# Mutations in a minibinder against hydroxyacylglutathione hydrolase

The target was hydroxyacylglutathione hydrolase from *Shewanella pealeana*.

Target sequence: MLHITPLAAFNDNYIWVFQSQQNTGAESSGIYVVDPGDGQVVIDYLIQTGQALLGILITHHHHDHTGGIEQLIRRFGAQIAVYGPQSENIIGVNHPIVANGDISLTNAGLNAKVIQLPGHTLGHIAYLIEDVLFCGDTLFSAGCGRIFEGSAEQMYQSLSELGQLPDNTKVCCAHEYTIANLAFANRVEPNNAALIDYTKKAQALRAQNLPTLPSSIGQEKAINPFLRSDSEEICQSLSIQFQQPINNPLQSFSLLRQWKDNF

Starting binder: LNIDWEAVAARIREILAGDDDAYAKELKAYAWFWDNNLGAAYRRARREYPYDSPEFQRRHREIEAEHRRFRRLFFELARQ

Computed backbone of the complex, before any changes:
Amino acid sequence: MLHITPLAAFNDNYIWVFQSQQNTGAESSGIYVVDPGDGQVVIDYLIQTGQALLGILITHHHHDHTGGIEQLIRRFGAQIAVYGPQSENIIGVNHPIVANGDISLTNAGLNAKVIQLPGHTLGHIAYLIEDVLFCGDTLFSAGCGRIFEGSAEQMYQSLSELGQLPDNTKVCCAHEYTIANLAFANRVEPNNAALIDYTKKAQALRAQNLPTLPSSIGQEKAINPFLRSDSEEICQSLSIQFQQPINNPLQSFSLLRQWKDNF
Amino acid sequence: LNIDWEAVAARIREILAGDDDAYAKELKAYAWFWDNNLGAAYRRARREYPYDSPEFQRRHREIEAEHRRFRRLFFELARQ
Repeated sequence: MLHITPLAAFNDNYIWVFQSQQNTGAESSGIYVVDPGDGQVVIDYLIQTGQALLGILITHHHHDHTGGIEQLIRRFGAQIAVYGPQSENIIGVNHPIVANGDISLTNAGLNAKVIQLPGHTLGHIAYLIEDVLFCGDTLFSAGCGRIFEGSAEQMYQSLSELGQLPDNTKVCCAHEYTIANLAFANRVEPNNAALIDYTKKAQALRAQNLPTLPSSIGQEKAINPFLRSDSEEICQSLSIQFQQPINNPLQSFSLLRQWKDNF
Repeated sequence: LNIDWEAVAARIREILAGDDDAYAKELKAYAWFWDNNLGAAYRRARREYPYDSPEFQRRHREIEAEHRRFRRLFFELARQ
């Protein structure tokens, strides 16, 4: 079972820390980090905990996800494994990923499934390790990433693929966007009881400066409009907003993303 | 973006002459290039434009093009 910890960085980023709970003292003891946009945040954590850095996992090329790589390698050495999508042209990646499939994380005996998720960027990937999904900027709680490089069809397909994961899969996305995302979610599906309840819980957490993450695939399927584009209520909200019939889930998804981008 | 490419080349040559391995040299050179040429422009664009605006997307594409130019220059100089 993985032990996971979010490290806050910048205004709203999370650098996810994970490690195997199967530490035996003489074995490699240490952590992996996902999307370390701020290397000093990671260094401070390692000093505080006495842990070693085993590797870095990168989901996509944006600087708030990659900006710490050089500092970490300079501090801890070039033997640190840096995984990332080859097509994203990320300087510092020394274990490039070219396809979906399983990869072995060096020094930990962990296996990760890589899932290609084009949409936010063309080469975006996620890492699924046991029941934990590190999905970067593709899936957020109650939302999804803006489409900068891909198409609405690509993002829809990427999110649909994630929706097929087991309901208990933990969602470790890279930003604390939940409150803002819930504002839009409640506009498009205001009578969703699960969404109303989650909104209250998320508000209480954020009032205490606590993370809303991890979420889960099951929770997101219950409340996230970008995983609910076939919902009758969402389709009705879209039909009213855009003054046109809604004929299929891809059309629904595309209009949801357009509406939220202007919301 | 007004990048002094002669200054960039000079810094790359300085790094290449040092004792680091090839992997560390590229990382160090890119970190310097970002800090001195792209970082301020990126932060300004983030403040001035909405993420989904044509203006931000255009600025982002410009930054990516300069990153590609940096990589070409780095590897050209490394071969010398």

Nothing was measured in a laboratory: every structure and outcome was a computed prediction.

## L27K/F56R

Binder L27, in helix 2, lay against target E70, I73, I91 and G92, while binder F56, in helix 3, had no stable contact with the target. With L27K/F56R, the modelled interface deteriorated sharply, and the starting binder remained the working design. The variant could not be placed reliably. Putting a charge against two isoleucines was the likelier cause, although neither mutation was tested alone.

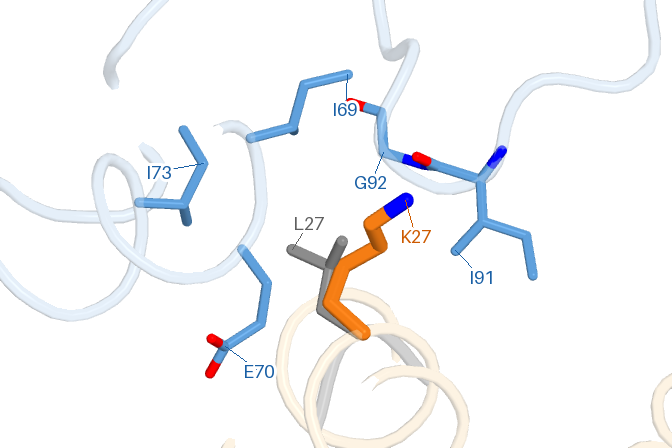
L27K overlaid on the earlier pose near target E70, I73, I91 and G92, with the old side chain gray, the new one orange and target residues blue. These views use one predicted model apiece and draw its polar contacts as dashes; the discussion ignores those that don't recur across predictions.

## D52R

D52R reversed the charge of a binder loop residue that grazed target R146. Predicted affinity was lower, so D52 stayed. No dependable pose emerged, but repulsion between the new arginine and target R146 would plausibly account for the loss.

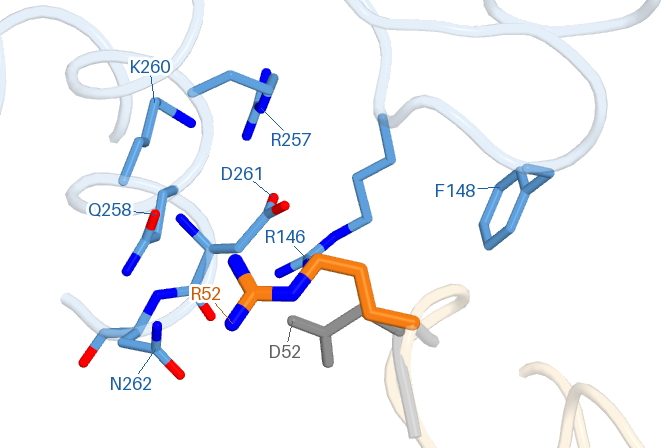
D52R overlaid on the earlier pose, near target R146, F148 and D261.

## Y23M/L27Y

Binder Y23 rested on target A78, G92 and N94 and hydrogen-bonded to the G92 backbone. Y23M/L27Y replaced both it and the leucine one turn along, beside target I73 and I91. Predicted affinity fell steeply, and the pair was rejected. The binding mode became uncertain. Methionine lacks tyrosine's ring and hydroxyl, and a tyrosine may have been too bulky for the leucine's site.

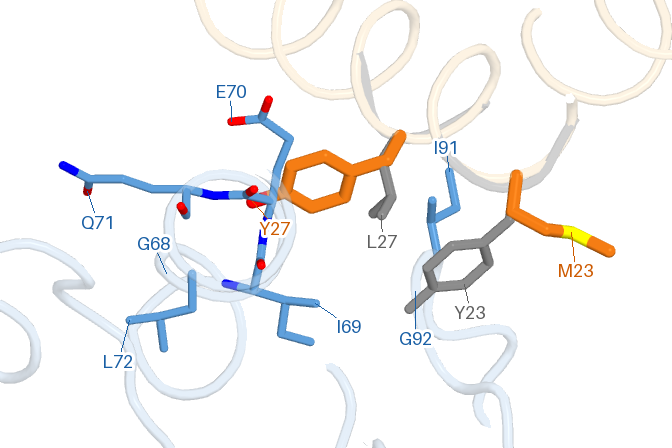
Y23M/L27Y superimposed on the earlier pose, with target I69, E70, I91 and G92.

## Y23Q/E64K

Y23Q/E64K changed two hydrogen-bonding residues of the binder: Y23, which reached the backbone of target G92, and E64 in helix 3, which reached target H61. The modelled interface became much worse, and neither mutation was kept. There was no trustworthy pose to inspect. Glutamine can form hydrogen bonds but probably could not replace the broad packing surface of a ring, and lysine may have been a poor partner for the target's histidine-rich loop.

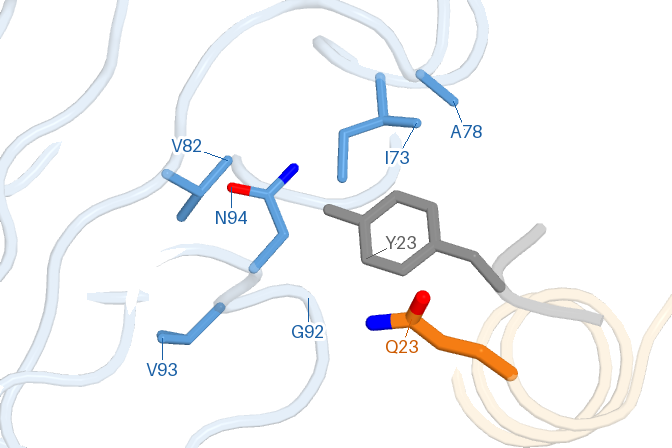
Y23Q among target A78, G92, V93 and N94.

## L27F

The single mutation L27F enlarged the binder side chain facing target E70, I73, I91 and G92. Predicted affinity was far lower, and leucine was retained. The variant had no well-defined placement. Since phenylalanine is also hydrophobic, the result suggested that this site selects for shape, accepting a branched aliphatic side chain more readily than a rigid ring.

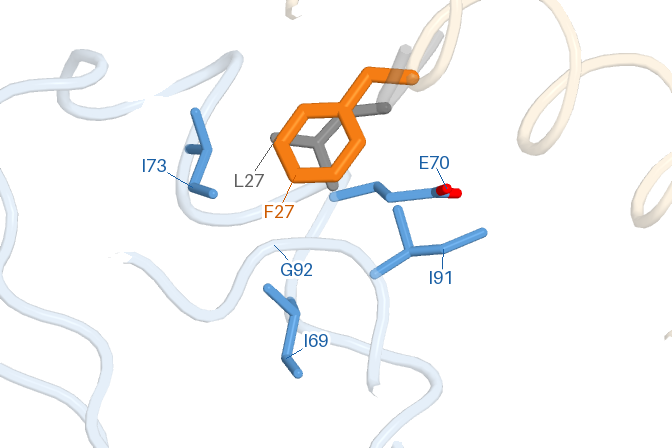
L27F beside target E70, I73, I91 and G92.

## E26D/L27F

E26D/L27F paired the same phenylalanine with a shorter acid at binder position 26, where glutamate had leaned on target I91. Again the modelled interface deteriorated severely, leaving the working design unchanged. New contacts could not be assigned. L27F alone had caused a large loss, so all that could be said of E26D was that it did not compensate.

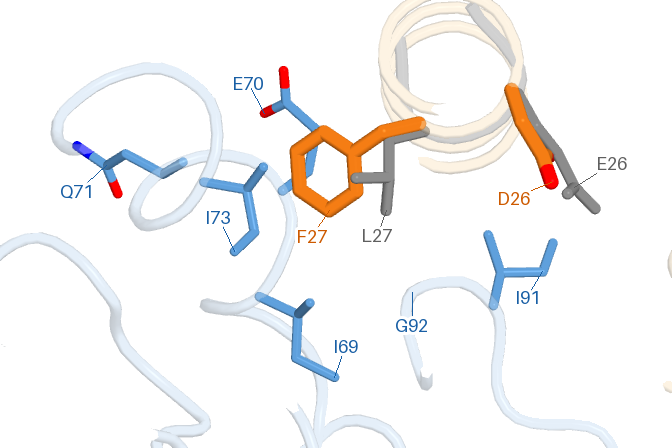
E26D/L27F overlaid on the earlier pose, near target E70, I73, I91 and G92.

## H60N/R71M

In binder helix 3, H60 touched target H62 and R71 lay against target I91. H60N/R71M gave a much lower predicted affinity and was set aside. No convincing complex was predicted. Asparagine may have been too small to maintain the packing between the histidines, but its effect could not be separated from that of the methionine.

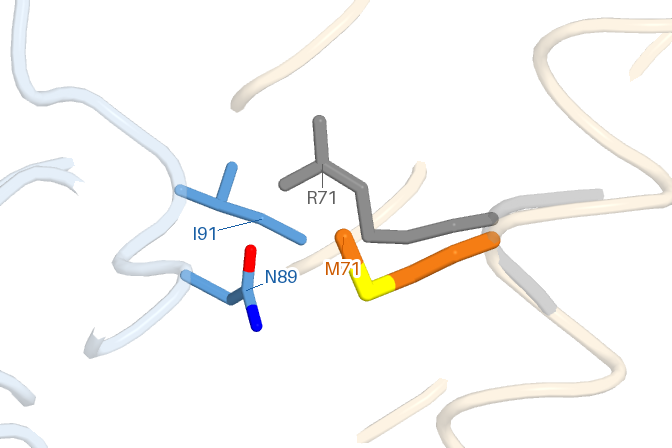
R71M placed on the earlier pose, beside target N89 and I91.

## Y30M/W34H

Y30M/W34H replaced two large aromatic residues of binder helix 2: Y30, which covered target I91, and W34, which both packed against and hydrogen-bonded to target H63. The modelled interface deteriorated greatly, and both mutations were dropped. The pose was too uncertain to read. One possible cause was that histidine offered target H63 much less surface than tryptophan had.

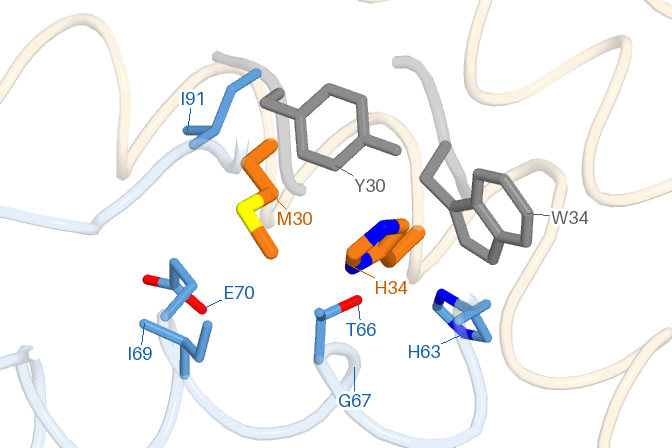
Y30M/W34H with target H63, E70 and I91.

## Y30H/Y51S

Y30H/Y51S exchanged two binder tyrosines, Y30 against target I91 and the loop residue Y51 against target F148. The modelled interface improved, and this variant became the working design.

Binder H30 still touched target I91 and added packing and a hydrogen bond with target E70, while binder S51 hydrogen-bonded to target Y177. Meanwhile, binder L27 lost contact with target I91 and G92, as did binder A31 with target E70. The smaller polar side chains may have fitted well enough to outweigh those losses, though neither could be credited separately.

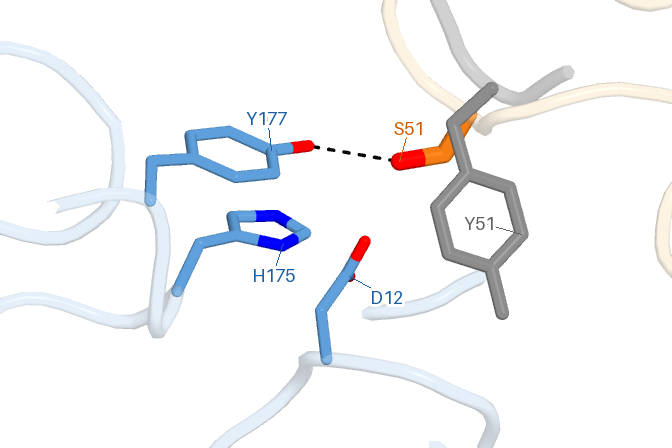
Y51S near target D12, H175 and Y177, with the old binder laid onto the new pose.

## Y42E

In the working design, binder Y42 in helix 2 sat against target H63. Y42E lowered predicted affinity drastically and was not adopted. No reliable pose remained. The mutation presumably removed useful aromatic packing, and it may also have brought a negative charge too close to target D64.

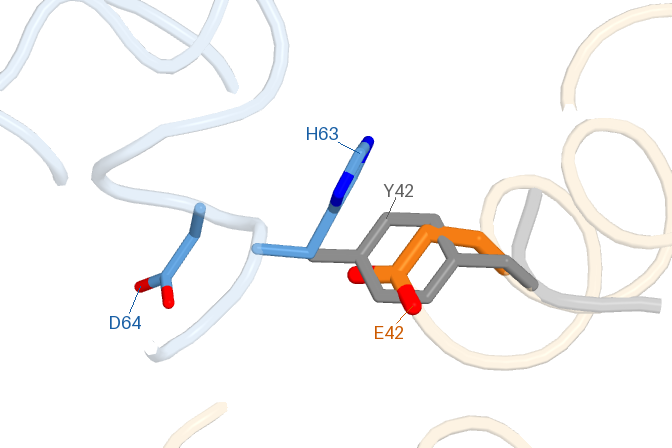
Y42E next to target H63 and D64.

## L27K/R71P

Binder L27 now contacted target E70 and I73, and binder R71 contacted target N89 and I91. L27K/R71P caused a large deterioration of the modelled interface and was discarded. The binder's position was unresolved. Lysine probably suited the leucine's partly hydrophobic site poorly, despite the nearby glutamate, and proline, which lacks a backbone NH, could have distorted helix 3.

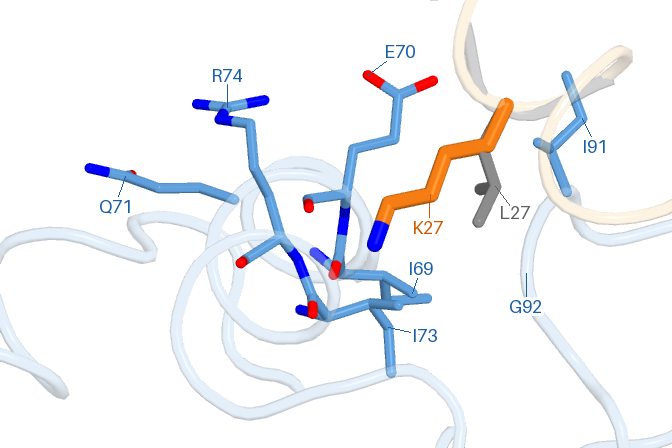
L27K superimposed on the earlier pose, with target E70, I73, R74 and I91.

## H30N/R71V

H30N/R71V shortened the binder histidine that met target E70 and I91 and the arginine that met target N89 and I91. Predicted affinity was far higher, and both mutations entered the working design.

Binder N30 kept the contact with target I91 but not with E70, and binder V71 rested on target N89. Elsewhere, binder E26 gained a hydrogen bond to the target G92 backbone, binder A31 returned to target E70, and binder Q57 shifted from target F148 to R146. Binder E64 lost its hydrogen bond to target H61. Such scattered changes suggested that the compact pair let both helices settle more favorably, with each mutation's share unknown.

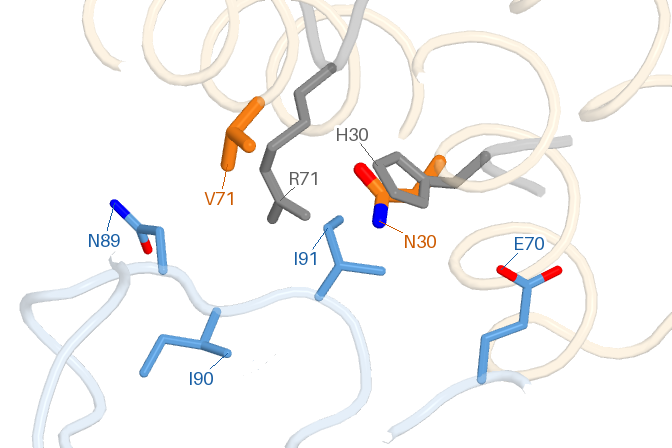
H30N/R71V with target E70, N89 and I91.

## E26G

Binder E26 lay on target I91 and hydrogen-bonded to the backbone of target G92, and E26G removed its side chain entirely. The modelled interface improved, so glycine was carried forward.

G26 only brushed target I91, but binder L27 regained target G92, binder Q57 regained target F148, and binder F74 came against target I91. Glycine usually destabilizes a helix, yet here the freed space may have allowed packing worth more than the lost hydrogen bond.

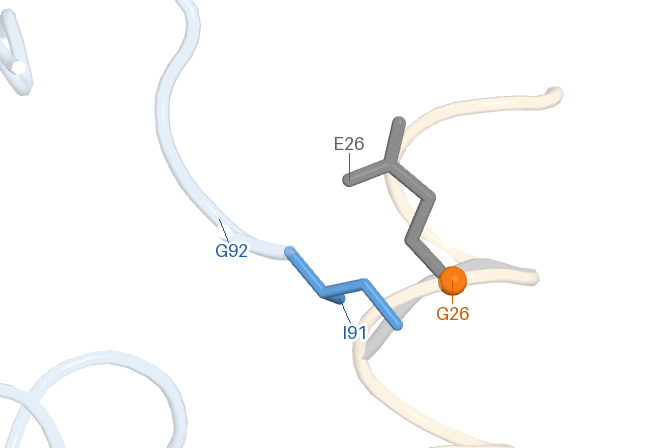
E26G beside target I91 and G92.

## W34T/P54D

Binder W34 rested against target H63, while binder P54, in helix 3, made only glancing contact with target R146 and D261. Predicted affinity dropped with W34T/P54D, and the working design stood.

Both new residues kept the same partners. Binder Y23 gained a hydrogen bond to target N94, and binder R46 traded its hydrogen bond to target N13 for one from its own backbone to target N11. Binder E64 also came close to the like-charged target D64. That repulsion and threonine's smaller surface may have contributed, though an effect of P54D could not be excluded.

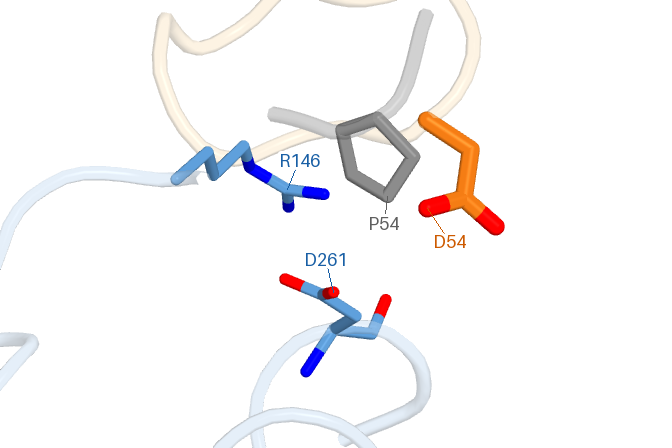
P54D near target R146 and D261.

## N30L/E64T

Binder N30 touched target I91, and binder E64 packed against target H62 while hydrogen-bonding to the target H63 backbone. N30L/E64T left predicted affinity essentially unchanged and was not taken up.

Binder L30 still met target I91, whereas T64 only skimmed target H61 and H62. Binder R68 gave up a hydrogen bond to the target E88 backbone and formed a salt bridge with target E149. Gains and losses may have cancelled, or both mutations may simply have been tolerated.

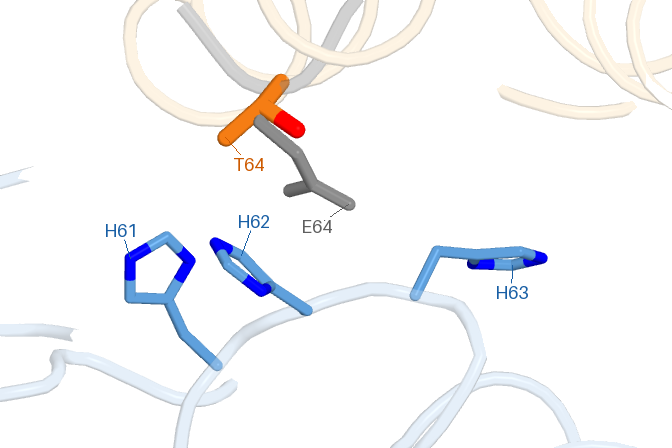
E64T alongside target H61, H62 and H63.

## G26D/E64N

G26D/E64N put an acid where the binder's glycine had grazed target I91, and a shorter, neutral amide where its glutamate had engaged target H62 and H63. The modelled interface deteriorated sharply, so G26 and E64 stayed.

The binder took a different pose, in which neither new residue held a steady contact with the target. Aspartate may have obstructed the close approach that glycine allowed. Losing the glutamate had been tolerated in N30L/E64T, although asparagine need not behave like threonine.

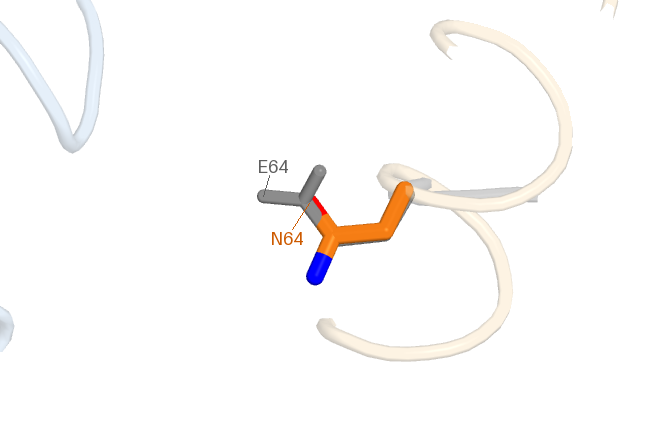
E64N, with the old binder laid onto the new pose and no target residue near enough to draw.

## W34Q

W34Q replaced the binder's indole ring against target H63 with a flexible amide. Predicted affinity was lower, and tryptophan was kept.

Q34 still packed against target H63 and also hydrogen-bonded to it. However, binder Q57 lost target F148, and binder E64 approached target D64, as it had with W34T/P54D. The tryptophan's bulk may have helped hold those acids apart, a role that a new hydrogen bond apparently could not fill.

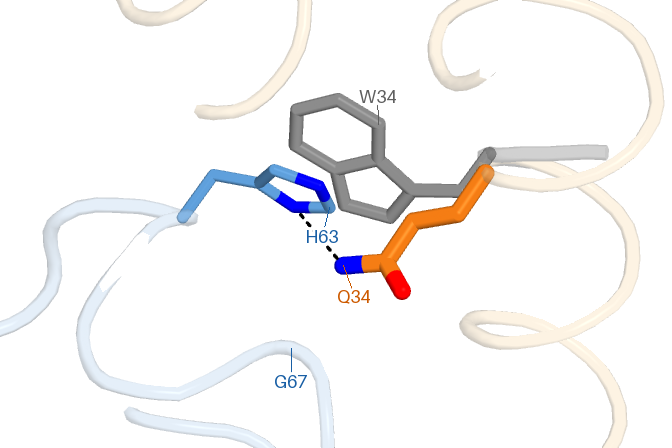
W34Q with target H63 and G67.

## The combined mutations: E26G/Y30N/Y51S/R71V

The best design overall was the working design reached with E26G. It differed from the start by E26G/Y30N/Y51S/R71V, with a far higher predicted affinity and a confidently modelled interface.

Final binder: LNIDWEAVAARIREILAGDDDAYAKGLKANAWFWDNNLGAAYRRARREYPSDSPEFQRRHREIEAEHRRFVRLFFELARQ

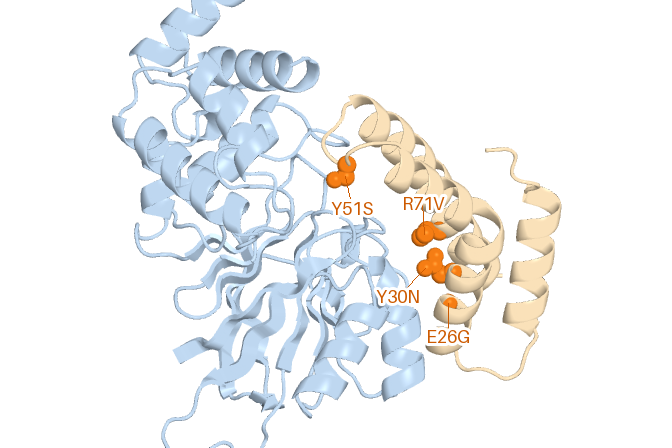
The whole final complex, with the target pale blue, the binder pale orange and side chains that differ from the start as orange spheres.

The predictions favored a binder whose helix 2 anchored on the target surface around I73, I91 and G92. Binder position 27 called for leucine: phenylalanine alone was very damaging, as was every pair containing lysine or tyrosine there. Tyrosine appeared to suit binder position 23, supplying both packing and a hydrogen bond to the target backbone, though it was replaced only in pairs. Farther along, single mutations supported the large aromatic residues W34 and Y42 against target H63.

Around target N89 and I91, the predictions favored compact residues: glycine at binder position 26, and asparagine at 30 together with valine at 71. Leucine at 30 was tolerated alongside E64T. In the final model, binder F74 and F75 also lay against target I91.

The binder loop did best with S51, introduced as part of a pair and finally hydrogen-bonded to target D12 and Y177, and with D52 beside target R146. Binder H60 and E64 met target H62, although E64 was not indispensable. Other contacts went untested by mutation, including the salt bridge from binder R46 to target D12 and the packing of binder Q57 and R61 on target F148.

The predictions argued against rings or positive charge at binder position 27, smaller polar replacements at 34 and 42, and arginine at 52. On weaker evidence from paired mutations, they also disfavored aspartate at 26, lysine or asparagine at 64, and proline at 71.